Designing a minibinder against a bacterial CENP-V/GFA domain-containing protein

The target, a bacterial CENP-V/GFA domain-containing protein: MEFNIIPDEEALSKCAWCHNHISDHMEVFGAGAKLKPDIDLSEYESHCIQISLVSEEKPIYMMVTTQGSEAKKDDKDCMFLFCSEECGKKLKNVWKKKSL

The starting minibinder, 85 residues long: NRRRRAAASSKGFAYFRMRLDITRKPAPDEDGADEVTITITPLDGDFPVDELLRLAFARAKAREHRRKLKGRVNITIIIPEEEPQ

Co-folded model of the target and the binder:
């Protein structure tokens, strides 16, 4: 598993799973998740990253939450945007398998 | 409405849904400038406000790249109001 910082304007303009462009007029799906305690993303705080998985052709785009933010107060370490509910389900399945 | 998070939440994930609308028009009071309006309307779940702002700023920045010399951006986040007893 490899993490790389990417620009917010790229990560937040594309689906976290399929990378399709999120158009100017649509319903957008999102998810927030808490990481397992042994996963440390502190150096990526306030950034967007891509997560490269050996089992998947495409990386996953992820928004890392910031200390003191509303998401962090709600126990979310990361946030995702999706172009569809189906993409959210696919990412959830991989997330569950990798025990993240 | 106070139950949105619990009803939409699943183990490991909390799901959100929102409407995104980005419009662009010439600014009426400044030649060569654009007025961009980014409207985010939460539809389901409690989407965190700070992260909504990060999304809005990112979308504004992406559009401004072609118009670095001029531009105005309006960001509107709509908070739905529901008051069951």
């Amino acid at each position: 598993m490899e993490f790389n910082i990417i620009p917010d304007e790229e990560a937040l303009s594309k689906c976290a799973w399929c990378h399709n462009h999120i158009s100017d007029h649509m319903e957008v799906f999102g998810a927030g998740a808490k990481l397992k305690p042994d996963i440390d993303l502190s150096e990526y705080e306030s950034h967007c990253i891509q997560i490269s998985l050996v089992s998947e052709e495409k990386p996953i785009y992820m928004m890392v939450t910031t200390q003191g933010s509303e998401a962090k107060k709600d126990d979310k370490d990361c946030m995702f945007l999706f172009c569809s509910e189906e993409c959210g389900k696919k990412l959830k399945n991989v997330w569950k398998k990798k025990s993240l | 409405n106070r139950r949105r998070r619990a009803a939409a939440s699943s183990k490991g994930f909390a799901y959100f849904r929102m409407r995104l609308d980005i419009t662009r028009k010439p600014a009426p009071d400044e030649d060569g400038a654009d007025e961009v309006t980014i409207t985010i309307t939460p539809l389901d779940g409690d989407f965190p406000v700070d992260e909504l702002l990060r999304l809005a700023f990112a979308r504004a920045k992406a559009r401004e790249h072609r118009r670095k010399l001029k531009g105005r951006v309006n960001i509107t986040i709509i908070i739905p109001e529901e008051e069951p007893q």

The site centers on an exposed target strand, from Met26 to Ala33, which pairs backbone to backbone with the binder's first strand. At one end, target Leu91, Lys92 and Trp95 meet binder Phe13. The binder's second helix lies over target Leu12, Met63 and Leu81, near the acidic Glu9 and Asp24. All structures and binding effects here are computed, not measured. Each trial edits the template, the best binder so far.

Trial 1 makes R5K and L20R. Binder Arg5 has no lasting contact, while Leu20 pairs with the backbone of target Met26 and rests against Val28. In this variant, predicted recognition of the target is far poorer than in the template. Arg20 keeps the pairing and hydrogen-bonds to the backbone of target Leu12, but leaves Val28. A charge probably fits badly in this nonpolar spot.

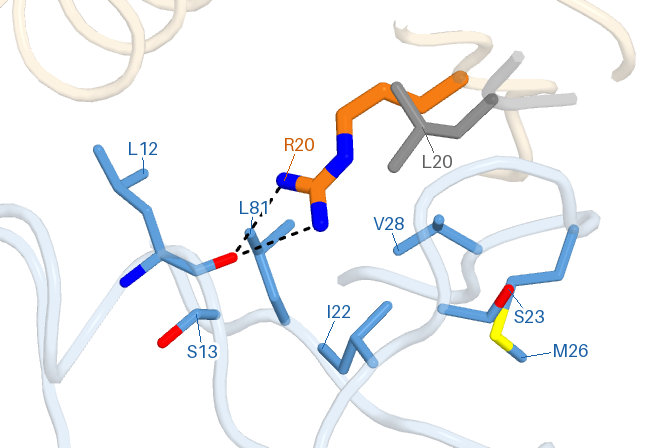
L20R near target Leu12, Met26 and Val28, with the old side chain gray, the new one orange and target residues blue. Each close-up shows one of several predicted models, with close polar atoms joined by dashes; only those that persist from model to model count as bonds in the text.

Trial 2 combines I22N and R63K. Binder Ile22 touches target Asp24 and bonds to it and His25 through its backbone; Arg63 forms a salt bridge with Asp24. The predicted call is weakened binding. Lys63 preserves the bridge while Asn22 loses its hold, so the likelier cause is a loosened strand end.

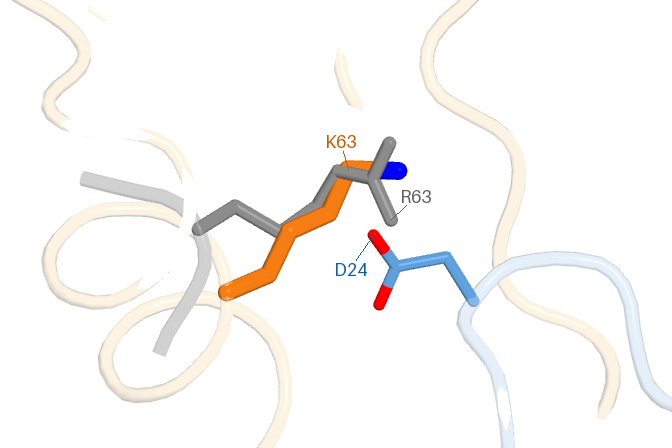
R63K beside target Asp24, with the old binder overlaid on the new pose.

Trial 3 brings L20Q and R59T. Binder Leu20 lies on target Val28, while Arg59 touches Ser13, bonds to the Ile22 backbone and pairs with Asp24. Following these edits, the binder is expected to bind more weakly. Gln20 retains only its backbone pairing, and Thr59 merely grazes target Leu12. Either loss could be responsible.

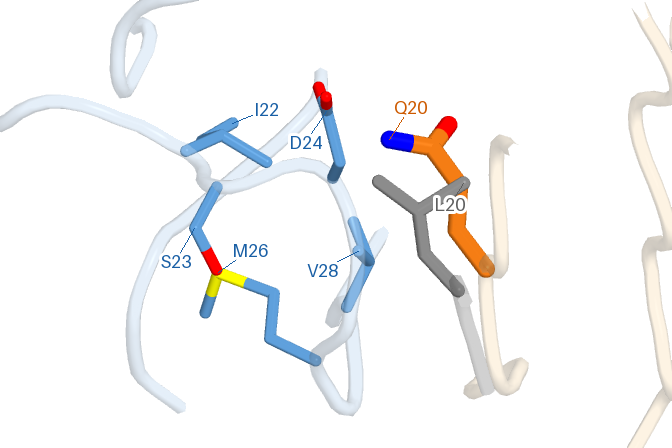
L20Q near target Asp24, Met26 and Val28.

Trial 4 makes G12A and R59E. Binder Gly12 skims target Gly32 to Lys34, and Arg59 holds its bridge to Asp24. Modelled recognition is far poorer. Ala12 sits much as glycine did, but Glu59 loses the bridge and lies against target Glu9. Repulsion between acids is plausible, though Ala12 may also strain its loop.

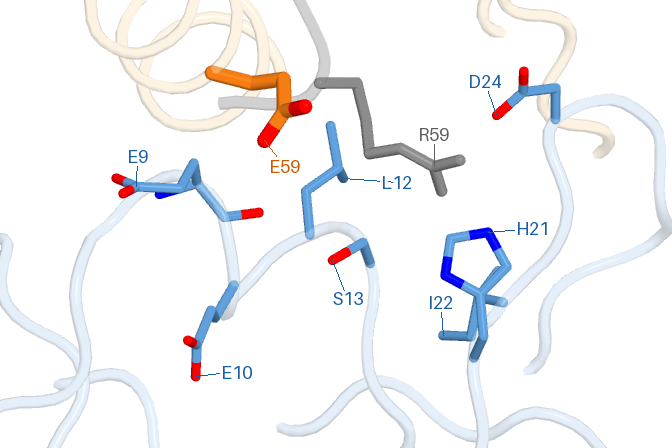
R59E among target Glu9, Ser13 and Asp24.

Trial 5 pairs F13L with A14Q. Binder Phe13 contacts target Ala31, Ala33, Phe80, Leu91, Lys92 and Trp95, and Ala14 pairs with the Gly32 backbone. The computed verdict is essentially unchanged binding. Leu13 reaches only target Lys92 and Trp95, while Gln14 adds a hydrogen bond to Lys76. Gain may offset loss, or neither may matter much. The template stays.

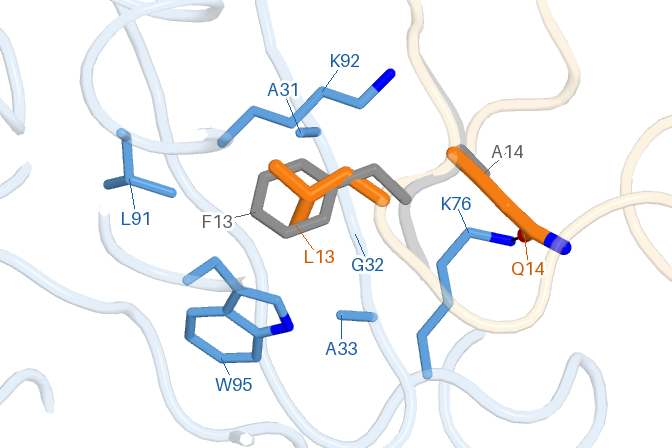
F13L and A14Q near target Gly32, Lys76, Lys92 and Trp95.

Trial 6 introduces H65Y and E81D. Binder His65 leans on target Glu9, and Glu81 has no stable contact. After these edits, the binder is predicted to bind more strongly, and both enter the template. Tyr65 hydrogen-bonds to target Asp24, whose carboxylate suits a hydroxyl donor, while Asp81 stays free. The pose also shifts, bringing binder Phe16 and Met18 onto target Leu81 and taking Leu20 off Val28. Tyrosine is the likelier contributor, although it is not tested alone.

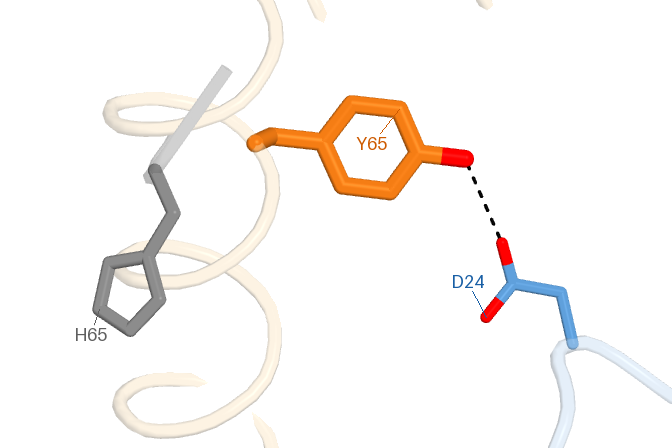
H65Y beside target Asp24, with the old binder overlaid on the new pose.

Trial 7 makes D50E and R63G. Binder Asp50 now bonds to target Ser69 and the Ala71 backbone and touches Met79, while Arg63 pairs with Glu9. Predicted recognition falls below the template's. The pose shifts, Glu50 moves to target Ser69 and the Glu70 backbone, and Gly63 touches nothing. Glycine may destabilize the helix, or the longer acid may fit less well.

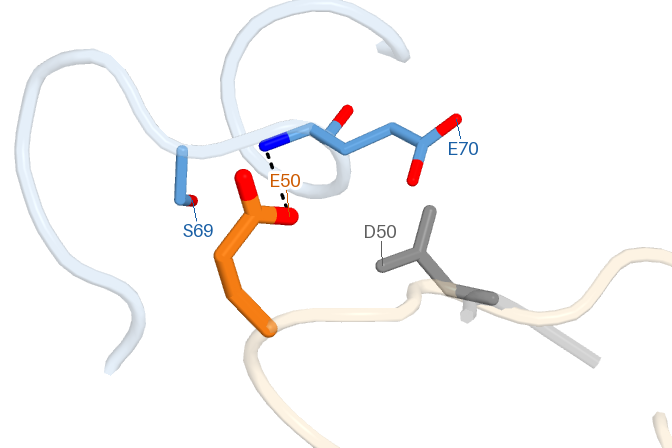
D50E near target Ser69 and Glu70, with the old binder overlaid on the new pose.

Trial 8 combines I22R and F57I. Binder Ile22 touches target Asp24, and Phe57 nestles among target Leu12, Ile22, Val28 and Leu81. The modelled call is greatly weakened binding. Neither new residue keeps a dependable contact, and the pose moves. Isoleucine probably cannot fill the ring's hydrophobic seat, though Arg22 may share the blame.

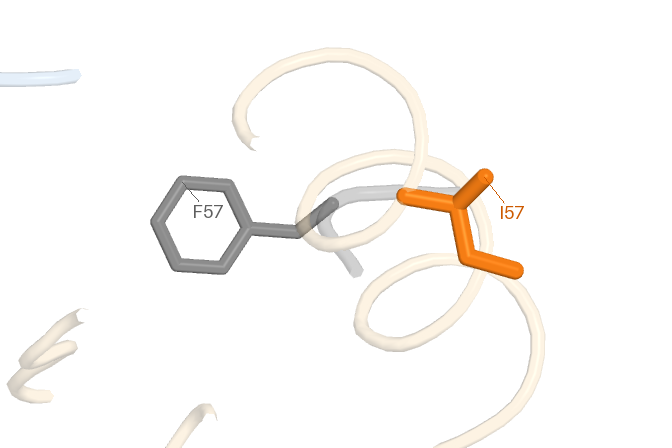
F57I, with the old binder overlaid on the new pose and no target residue close enough to draw.

Trial 9 brings L52E and R63A. Binder Leu52 rests on target Thr66, and Arg63 has its bridge to Glu9. With these edits, the binder is expected to bind more strongly, and both are carried forward. Glu52 hydrogen-bonds to target Ser46 and Thr66 and touches Met63; a carboxylate plausibly suits those hydroxyls better than leucine does. Ala63 still touches target Glu9 and, unlike glycine, favors a helix. The bridge appears dispensable, but the two edits' shares are unknown.

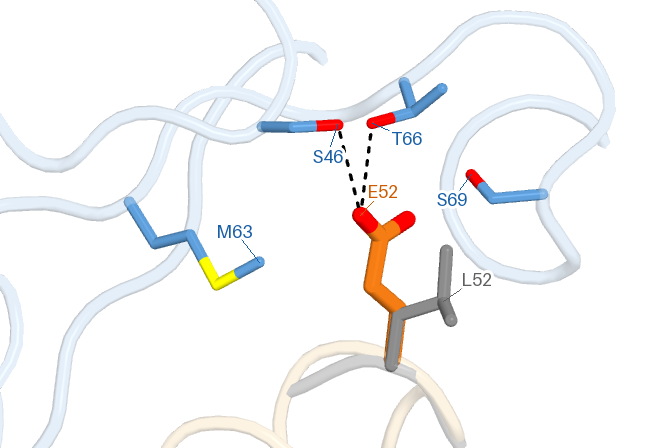
L52E among target Ser46, Met63, Thr66 and Ser69.

Trial 10 makes F13Y and I22V. Binder Phe13 fills the patch around target Leu91 and Trp95, and Ile22 touches Asp24. Computed recognition is about equal to the template's. Tyr13 gives up target Ala33 but bonds to the Gly88 backbone, and Val22 keeps Asp24. Both seem to preserve the fit.

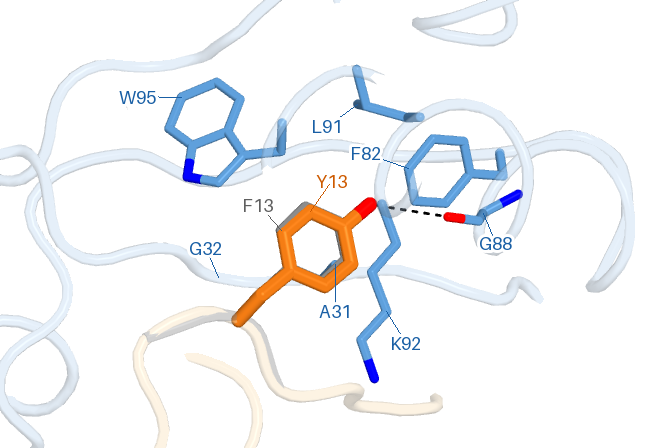
F13Y near target Gly88, Leu91, Lys92 and Trp95.

Trial 11 pairs Y15F with L53I. Binder Tyr15 lies along target Ala31, Gly88 and Lys92, and Leu53 meets Met63 and Met79. The prediction is little change in binding. Phe15 adds target Lys89 and Ile53 adds Leu81, with the old contacts kept. The tyrosine hydroxyl appears unnecessary.

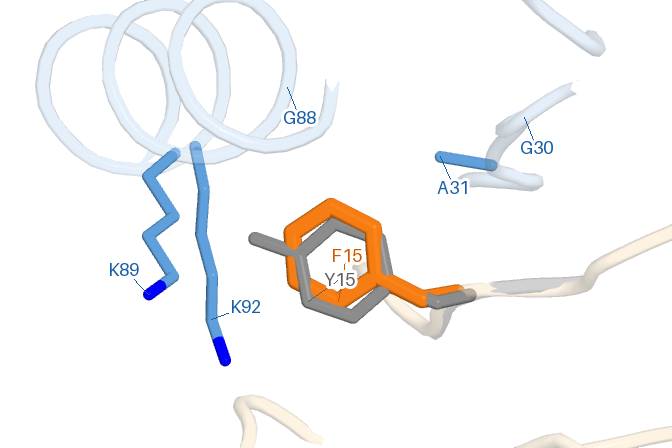
Y15F near target Ala31, Gly88, Lys89 and Lys92.

Trial 12 tries K11P with L53I. The backbone of binder Lys11 bonds to target Lys76, and Leu53 sits against the two target methionines. The edited binder is predicted to bind about as strongly as before. Pro11 only brushes target Lys76, while Ile53 again reaches Leu81. That loop hydrogen bond probably counts for little.

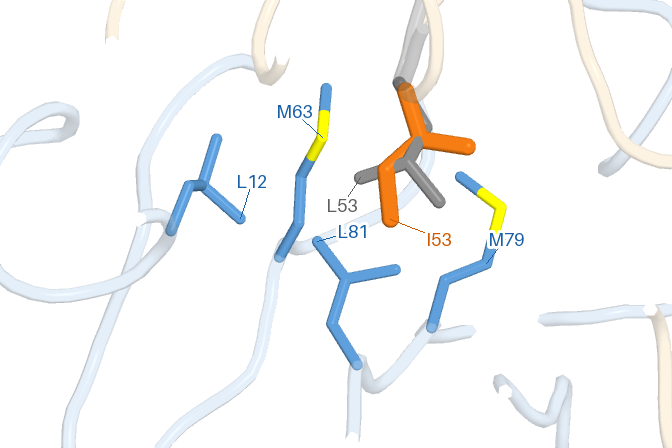
L53I among target Leu12, Met63, Met79 and Leu81.

Trial 13 makes F13Y and D21E. Binder Phe13 occupies its patch by target Trp95, and Asp21 has no regular partner. Modelled recognition roughly matches the template's. Glu21 stays free, and Tyr13 again bonds to target Gly88. As in trial 10, binder Tyr15 loses target Lys92, which may cancel any gain.

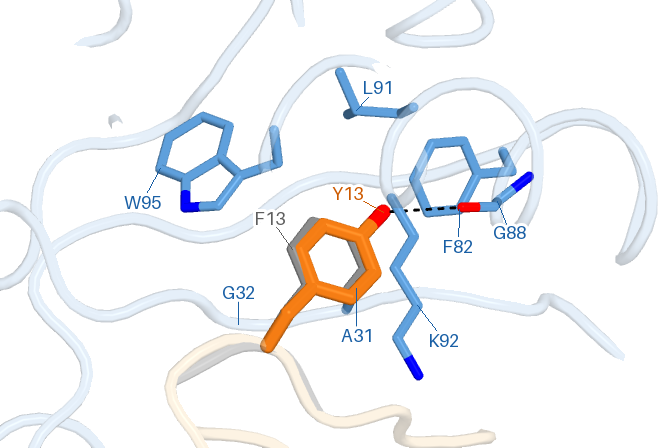
F13Y beside target Ala31, Gly88 and Lys92.

Trial 14 combines F13Y and L53I, where the old residues contact the target's Trp95 patch and its methionines, respectively. The computed call is about unchanged. Tyr13 bonds to target Gly88 but loses Ala33 and Phe80, and Ile53 adds Leu81. These new contacts bring no evident net benefit.

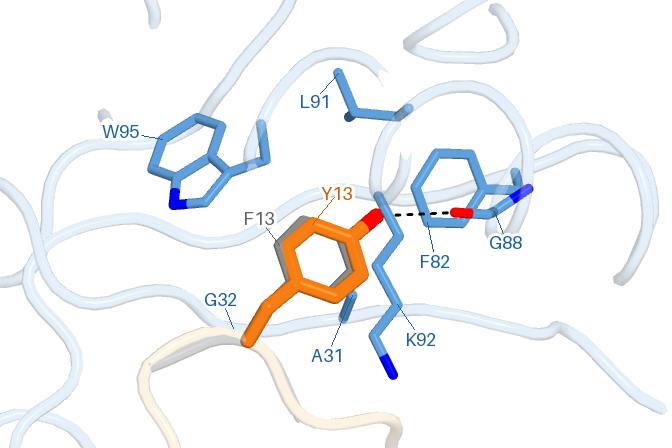
F13Y near target Gly88, Leu91 and Trp95.

Trial 15 pairs Y15F with D21E. Binder Tyr15 touches target Ala31, Gly88 and Lys92, while Asp21 is free. Following these edits, expected binding is much as before. Phe15 keeps the same partners and Glu21 finds none, again suggesting that the ring does the work at position 15.

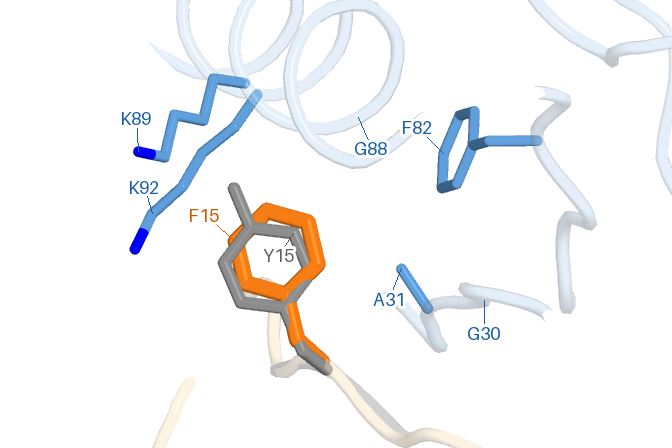
Y15F beside target Ala31, Gly88 and Lys92.

Trial 16 makes F16K and R67E. Binder Phe16 pairs with the backbone of target Gly30 and covers Gly30, Ala31 and Leu81; Arg67 forms a salt bridge with Glu9. Predicted recognition is poorer than the template's. Lys16 keeps only the backbone bond, Glu67 loses the bridge, and strand pairing with target Gly32 and Lys34 disappears. Lost nonpolar cover and the reversed charge could both contribute.

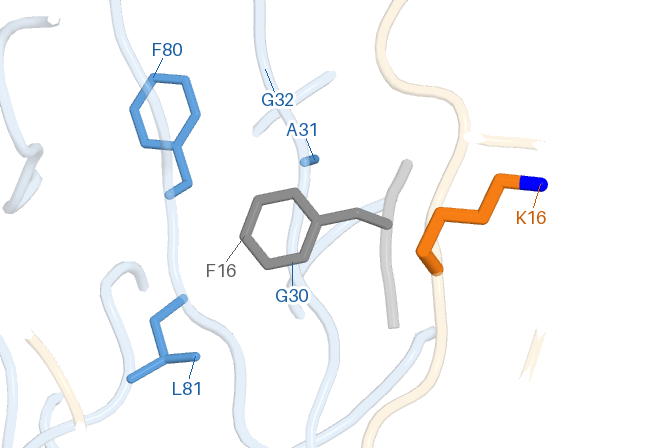
F16K near target Gly30, Ala31 and Leu81.

Trial 17 brings R5K and L20M. Binder Arg5 is free, and Leu20 touches target Asp24 and pairs with Met26. The modelled verdict is about the same binding. Lys5 stays free, while Met20 keeps both contacts and reaches target Val28. Since R5K is tolerated here, Arg20 probably caused the drop in trial 1, although the templates differ.

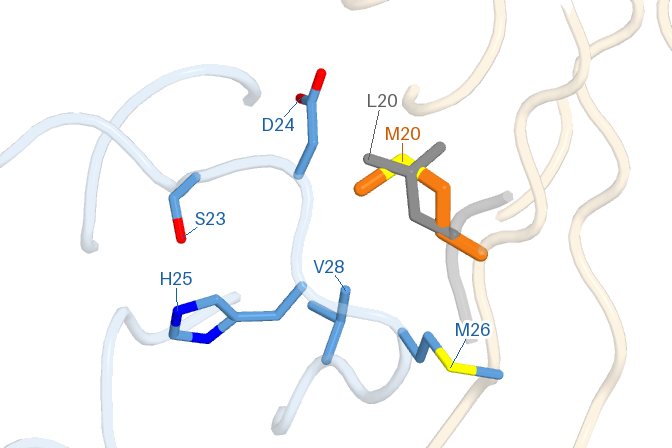
L20M near target Asp24, Met26 and Val28.

The best design is the template from trial 9, carrying L52E, R63A, H65Y and E81D. It is predicted to bind far better than the start, with a confidently modelled interface.

Its sequence: NRRRRAAASSKGFAYFRMRLDITRKPAPDEDGADEVTITITPLDGDFPVDEELRLAFARAKAAEYRRKLKGRVNITIIIPDEEPQ

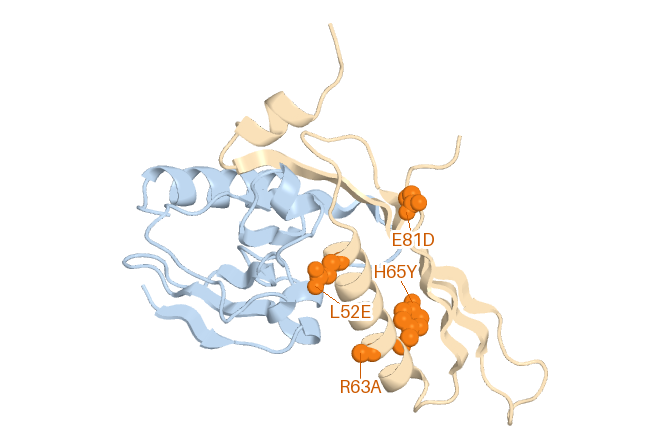
The final complex, with the target pale blue, the binder pale orange and side chains that differ from the start as orange spheres.

The predictions favor a binder strand that pairs along target Met26 to Lys34, with nonpolar side chains beside it: rings at binder positions 16 and 57 against target Leu81, leucine or methionine at 20, and isoleucine or valine at 22. Positions 13, 15 and 53 accept similar hydrophobic residues without clear gain. Around this core, the favored design places glutamate at 52 by target Ser46 and Thr66, aspartate at 50 by Ala71, and alanine at 63. Target Asp24 meets binder Tyr65 and Lys61, and target Glu9 meets Arg67.

The predictions disfavor polar or charged replacements at 16, 20 and 22, a smaller residue at 57, glycine at 63, and new acids at 59 or 67 near target Glu9. Because every trial changes two residues, each of these preferences remains an inference.